Biochemist: The target is a DUF2867 domain-containing protein from Ferrovibrio: MPHVAPAPPDPDCTAALPGCDFADAFSVVVTRQDIDPGAAMKLAFGTPPGWVNTLMATRNAVMGRLGYKAPRIQRGFPVLRAAPGMELSGLDDAHLDFRALVRVTPEGDGRSRITLTTAVRTHNRLGRVYLAVILPFHRVIVRNLLARMARQLEAAA

The starting minibinder is: SDDEEEEELLEIAIELNQEQIDALERMIAEGAEDDPENRADDQRILAIQKEQQRALQDRLRRLRQ

The two are predicted to dock like this:
């Protein structure tokens, strides 16, 4: 598995969600240049493992009893802003707002570093409960999505 | 009421947390993670989730008494 490591949260992500309750970031290095951040975003979220799909479906069913409607992870998230080397996506809903930012930077020797920042702002007790429950597992999810993305990027090289 | 809302939130939290426990246990059993530090982190996360589950279940039981 590609090595996915914690990274400092990208300030452009947290600035897109003022007053966010949670932010973290993870990065992976791939042996490729000229990586489009939007393509990396689609690889990370567009081909999730089956267990992630099952978790999201269960989460949506449980949260839907209280009116929460999560996007399908396979469709990706709406793009809010794109610029050279970065893409910001996200959603707002009644319980929480979510932002994800992918940044691609050179790492030297034909390698690139891909950093995914996640930020969340909650609006009510259900949102806060949800965040607290999923927070430990969030690292497992992101680590797996980035590792799968990295393998796909290197295989296509 | 506050008690009815708390009971519903606890039920939701327990259900979400259990699904995450089950998923992480399946991942560990499949042995897909080859980085020793990440394997250790998975075990720590599982322990945290199980402790959270016990606390949530205990709180729900007390609320219903």
């Amino acid at each position: 598995m590609p090595h996915v490591a914690p990274a400092p949260p990208d300030p452009d992500c947290t600035a897109a969600l003022p007053g966010c309750d949670f932010a973290d970031a993870f990065s992976v290095v791939v042996t490729r240049q000229d990586i489009d951040p939007g393509a990396a975003m689609k690889l990370a979220f567009g081909t999730p493992p089956g267990w992630v799909n099952t978790l999201m479906a269960t989460r949506n069913a449980v949260m839907g009893r209280l009116g929460y409607k999560a996007p399908r992870i396979q469709r990706g998230f709406p793009v809010l802003r794109a610029a050279p080397g970065m893409e910001l996506s996200g959603l707002d809903d009644a319980h929480l707002d979510f932002r994800a930012l992918v940044r691609v930077t050179p790492e030297g020797d034909g390698r690139s570093r891909i950093t995914l920042t996640t930020a969340v702002r909650t609006h009510n007790r259900l949102g806060r409960v949800y965040l607290a429950v999923i927070l430990p597992f969030h690292r497992v999810i992101v680590r797996n999505l980035l590792a799968r993305m990295a393998r796909q990027l290197e295989a296509a090289a | 009421s506050d008690d009815e809302e708390e009971e519903e939130l606890l039920e939701i939290a327990i259900e979400l947390n259990q699904e995450q426990i089950d998923a992480l246990e399946r991942m560990i059993a499949e042995g897909a993670e080859d980085d020793p530090e990440n394997r250790a982190d998975d075990q720590r996360i599982l322990a945290i989730q199980k402790e959270q589950q016990r606390a949530l279940q205990d709180r729900l039981r007390r609320l219903r008494q």

Structural biologist: All structures and outcomes here are computed predictions, not measurements.

Biochemist: Say we put histidine in place of the binder's Gln49. Gain, loss, or no real change?

Structural biologist: A predicted gain, making this the current lead. On helix 2, glutamine only grazes the target's Phe137. Histidine packs against Pro136 and Phe137 and hydrogen-bonds to the Phe137 backbone, so a flat, polar ring seems to suit this spot.

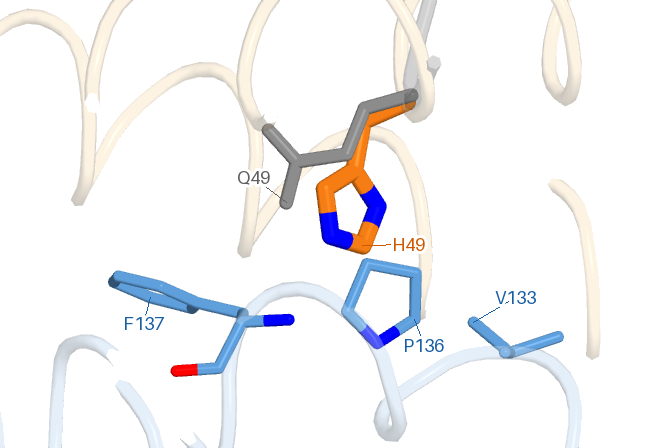
Histidine (orange) replaces Gln49 (gray) near the target's Pro136 and Phe137 (blue). In every panel, a dashed line is a polar contact in that particular model; only those that persist from model to model count as bonds in the text.

Biochemist: Can glutamate in place of Asp41 be considered beneficial?

Structural biologist: Yes, it is predicted to help, and it joins the lead. Either acid on helix 2 forms a salt bridge with the target's Arg139, but the longer one may reach more comfortably. The binder's Gln20 also gains a hydrogen bond to the target's Arg59.

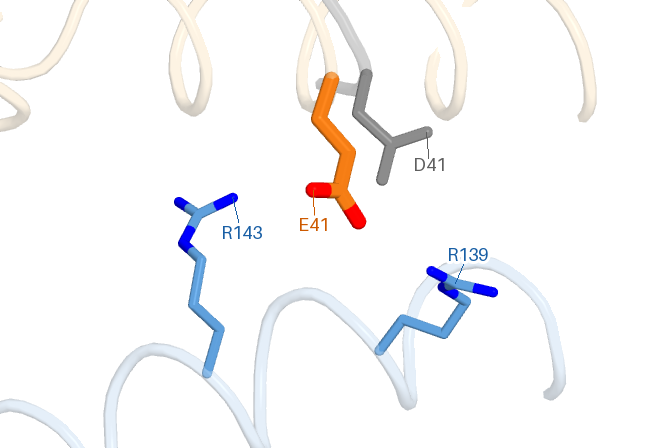
Glutamate replaces Asp41 near the target's Arg139 and Arg143.

Biochemist: Are glutamine in place of Glu15 and methionine in place of Leu16 bad news?

Structural biologist: Yes, predicted binding suffers badly, so the lead stands. On helix 1, glutamine loses the salt bridge to the target's Arg65, while methionine keeps Tyr130 but trades Val62 for Val133. Either mutation could be responsible.

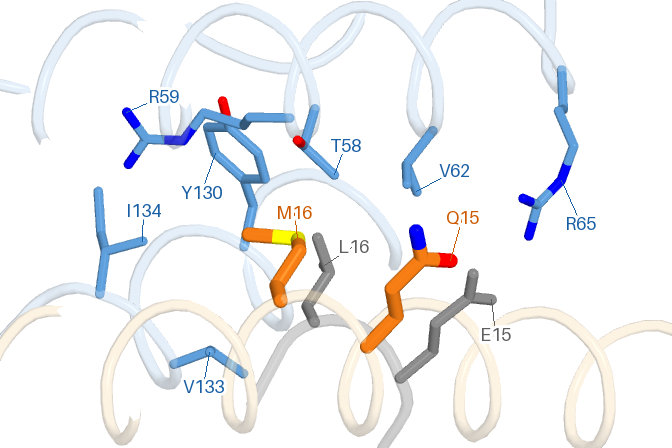
Glutamine and methionine replace Glu15 and Leu16 near the target's Val62, Arg65 and Tyr130.

Biochemist: Suppose we use phenylalanine in place of Gln20 and alanine in place of Ile45. Which way does binding go?

Structural biologist: Down, in the prediction. Phenylalanine adds packing on the target's Leu55, Val133 and Ile134 but forfeits the Arg59 hydrogen bond. Alanine keeps Pro136 but no longer reaches Val140. The losses may outweigh the new packing, though this step cannot separate the mutations.

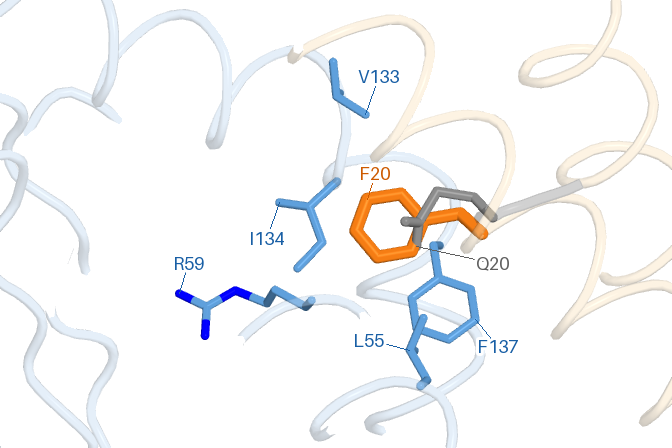
Phenylalanine replaces Gln20 near the target's Leu55, Arg59 and Phe137.

Biochemist: Would alanine in place of Glu19, with glutamate in place of Ala32, be beneficial?

Structural biologist: Yes, predicted binding improves, and both enter the current lead. Alanine preserves the packing on the target's Thr58, perhaps sparing the cost of partly burying a charge. Glu32, in the loop, only brushes the target's Met1. The binder's Leu16 also shifts from Val62 toward Val133 and Ile134. Neither mutation can take sole credit.

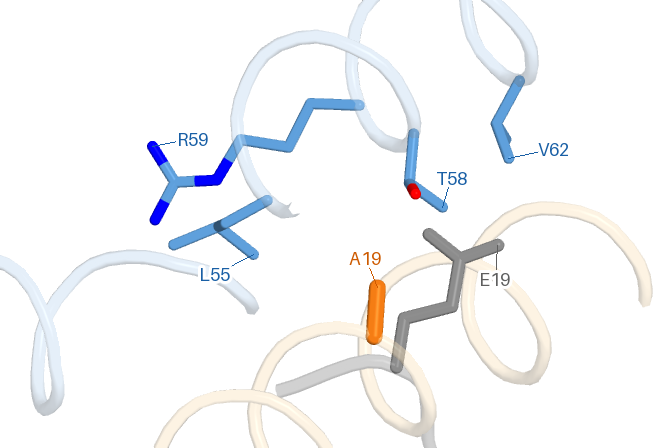
Alanine replaces Glu19 near the target's Thr58 and Arg59.

Biochemist: Does methionine in place of Asn38 hurt?

Structural biologist: Yes, predicted binding falls. Both residues lie against the target's Arg143 from helix 2, so methionine finds no new partner. The binder's Leu16 also slips off Val133 and Ile134, suggesting a change in seating.

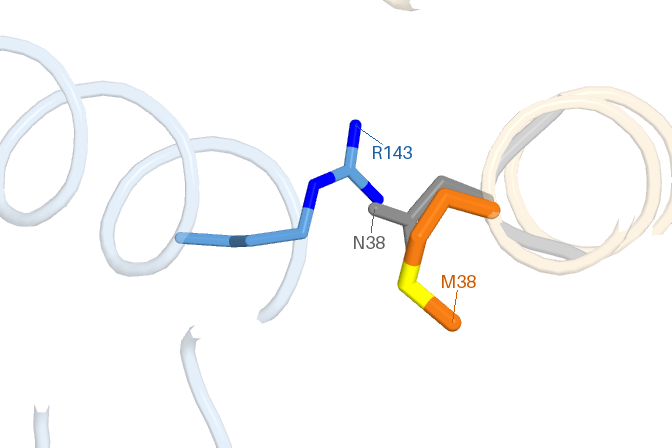
Methionine replaces Asn38 beside the target's Arg143.

Biochemist: Say we engineer valine in place of Ala23. Gain or loss?

Structural biologist: A large predicted loss. Alanine on helix 1 packs against the target's Leu55 and Phe137. Valine adds Trp51, but the binder's Gln20 and Gln52 lose their hydrogen bonds to the target. The branched side chain probably disturbs a close fit.

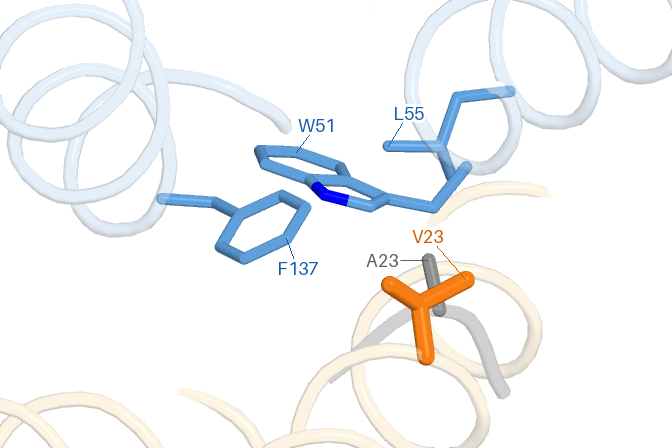
Valine replaces Ala23 among the target's Trp51, Leu55 and Phe137.

Biochemist: Can tyrosine in place of Asp42 count as beneficial?

Structural biologist: No, it is predicted to be very detrimental. Tyrosine packs on the target's Val140 but gives up aspartate's salt bridge to Arg143. The binder's Glu33 and Asn38 lose that arginine too, so Asp42 appears to hold a polar cluster together.

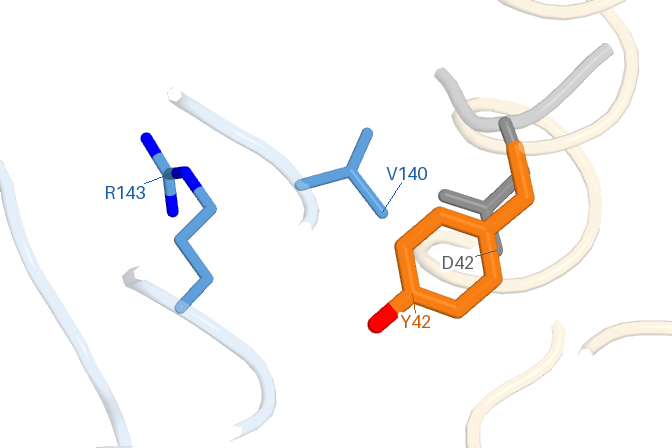
Tyrosine replaces Asp42 near the target's Val140 and Arg143.

Biochemist: Is asparagine in place of Leu16 bad news?

Structural biologist: Yes, the prediction is far worse, with no reliable bound arrangement. Leucine lies against the target's Arg59, Tyr130, Val133 and Ile134. A small polar amide is presumably a poor match for that largely hydrophobic patch.

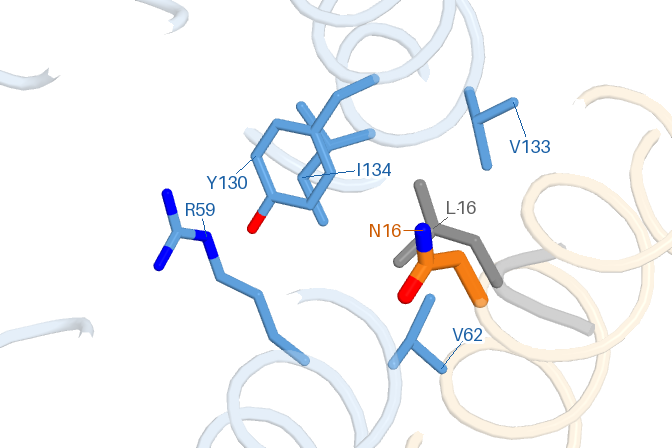
Asparagine replaces Leu16 near the target's Tyr130, Val133 and Ile134.

Biochemist: With tyrosine in place of Ala23, do we gain or lose?

Structural biologist: We lose heavily in the prediction, and the binder's placement becomes too uncertain to read contacts. The space alanine occupies against the target's Leu55 and Phe137 is probably too tight for a ring.

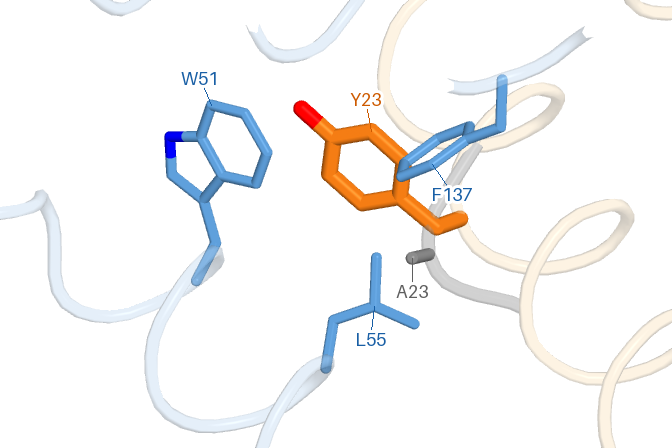
Tyrosine replaces Ala23 near the target's Trp51, Leu55 and Phe137.

Biochemist: Is arginine in place of Glu32 of any benefit?

Structural biologist: No, it is predicted to be inconsequential, and Glu32 stays. Glutamate only skims the target's Met1, and arginine finds no lasting partner. Charge seems to matter little at this loop position.

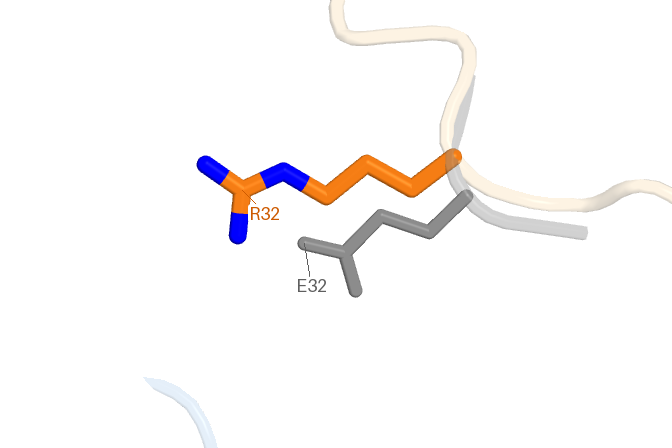
Arginine replaces Glu32, with no target residue close enough to show.

Biochemist: Does aspartate in place of Asn38 spell trouble?

Structural biologist: Yes, predicted binding suffers. Aspartate keeps the packing on the target's Arg143 and adds a salt bridge, while the binder's Gln52 loses its hydrogen bond to the Val133 backbone. The local contacts don't explain the decline, though another acid beside the binder's Glu33 and Asp42 may concentrate too much charge.

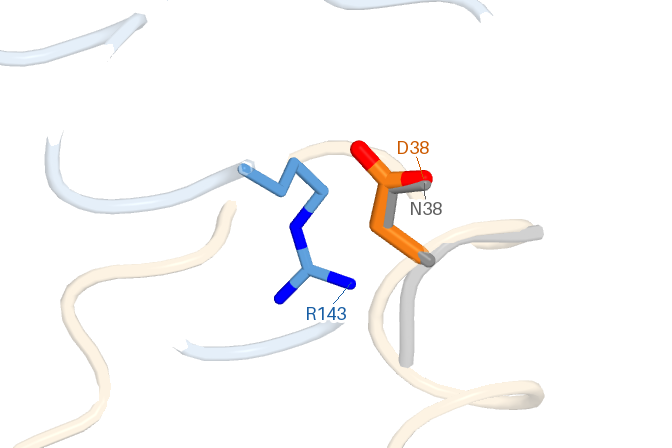
Aspartate replaces Asn38 beside the target's Arg143.

Biochemist: Say we combine valine in place of Ala23 with methionine in place of Asn38. What happens?

Structural biologist: A large predicted loss, consistent with each mutation alone. Valine again adds the target's Trp51 and methionine stays on Arg143, but the binder's Leu16 leaves Tyr130, Val133 and Ile134.

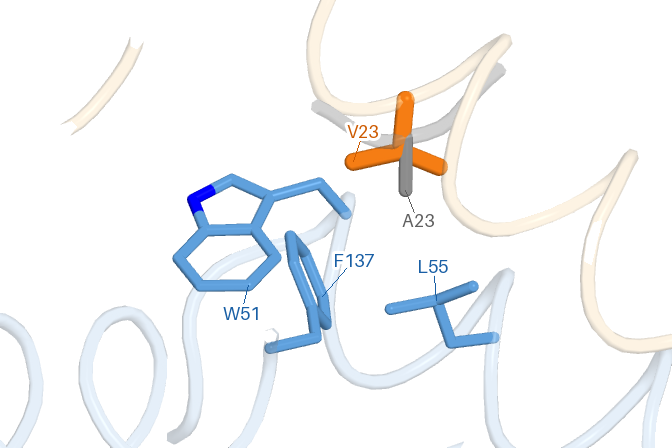
Valine replaces Ala23 near the target's Trp51, Leu55 and Phe137.

Biochemist: Can isoleucine in place of Leu16 be called an improvement?

Structural biologist: No, predicted binding is about the same, so leucine stays. Isoleucine retains the target's Arg59, Tyr130 and Val133, exchanging Ile134 for Val62. Similar hydrophobic bulk seems to be enough.

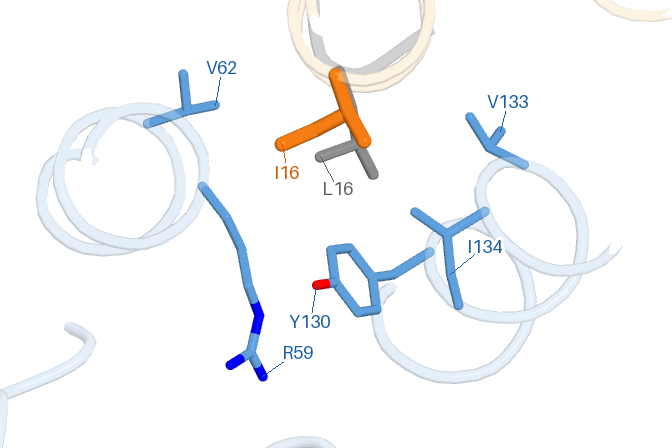
Isoleucine replaces Leu16 near the target's Val62, Tyr130 and Val133.

Biochemist: Is phenylalanine in place of Glu8 harmful?

Structural biologist: No, the prediction is neutral, and the lead is unchanged. Early in helix 1, glutamate hardly meets the target's Leu66, whereas phenylalanine packs against it. That contact may be too peripheral to matter.

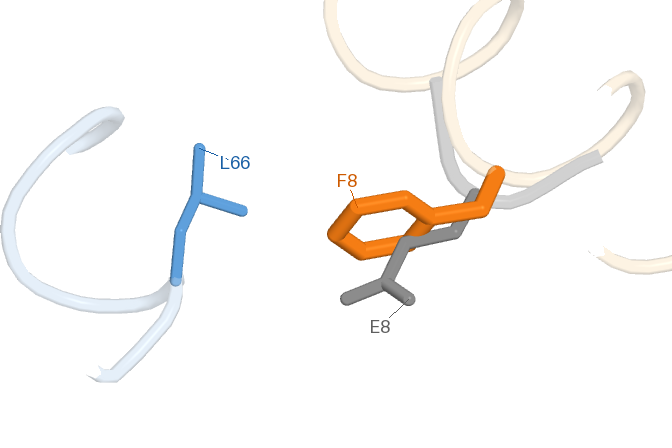
Phenylalanine replaces Glu8 beside the target's Leu66.

Biochemist: Suppose we put arginine in place of Glu33. Gain, loss, or neither?

Structural biologist: A large predicted loss. This loop glutamate forms a salt bridge with the target's Arg143. Arginine makes no stable contact, and its positive charge is likely repelled there.

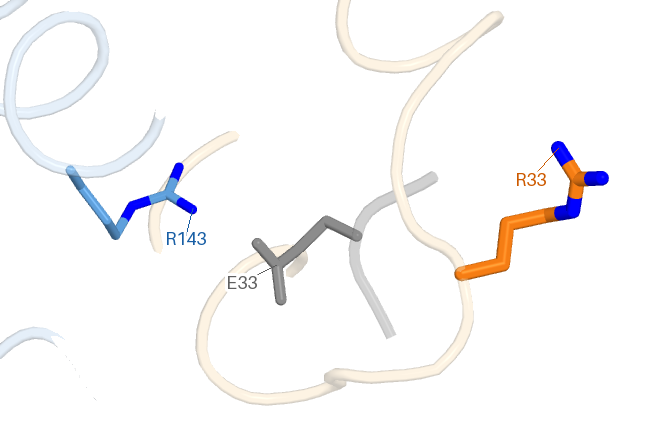
Arginine replaces Glu33 near the target's Arg143.

Biochemist: Are alanine in place of Glu8 and valine in place of Ala23 beneficial together?

Structural biologist: No, they are predicted to be detrimental. Alanine packs on the target's Leu66 and valine adds Trp51, but the binder's Leu16 comes away from Tyr130, Val133 and Ile134. The drop is smaller than with valine alone, so Ala8 may partly compensate.

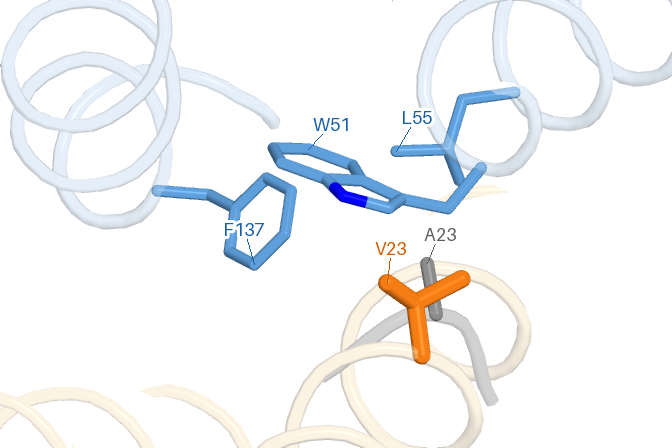
Valine replaces Ala23 beside the target's Trp51, Leu55 and Phe137.

Biochemist: Which design comes out best?

Structural biologist: The lead from step five, carrying Ala19, Glu32, Glu41 and His49. It is predicted to bind far better than the start, with a confidently modelled interface.

Its sequence is: SDDEEEEELLEIAIELNQAQIDALERMIAEGEEDDPENRAEDQRILAIHKEQQRALQDRLRRLRQ

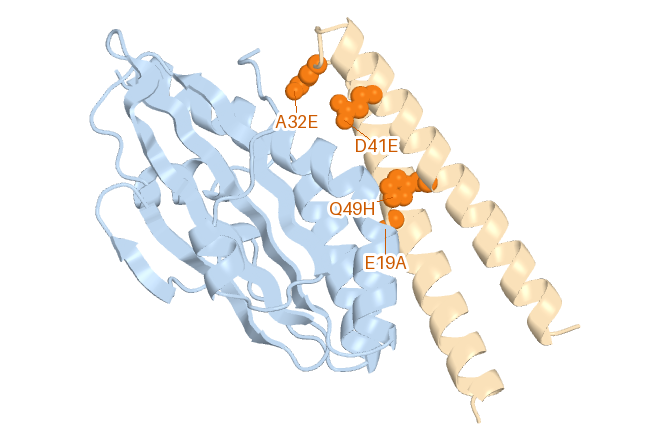
The final complex shows the target in pale blue, the binder in pale orange and the mutated side chains as orange spheres.

Biochemist: So what does this target want from a binder?

Structural biologist: The predictions favor a close hydrophobic fit flanked by acids. On helix 1, that means leucine or isoleucine at 16 against the target's Tyr130 and Val133, and little bulk at 23, where alanine meets Leu55 and Phe137. On helix 2, they favor histidine at 49 for packing and hydrogen bonding at Phe137. The binder's Glu33 and Asp42 pair with the target's Arg143, and Glu41 with Arg139, while position 38 does best as neutral asparagine.

Glu15, Ala19, Gln20 and Ile45 look worth keeping in the binder, although each changes only alongside another mutation. Positions 8 and 32 appear tolerant. The predictions argue against a small polar residue at 16, larger ones at 23, and removing the acids at 33 or 42, even when a new hydrophobic contact comes in exchange.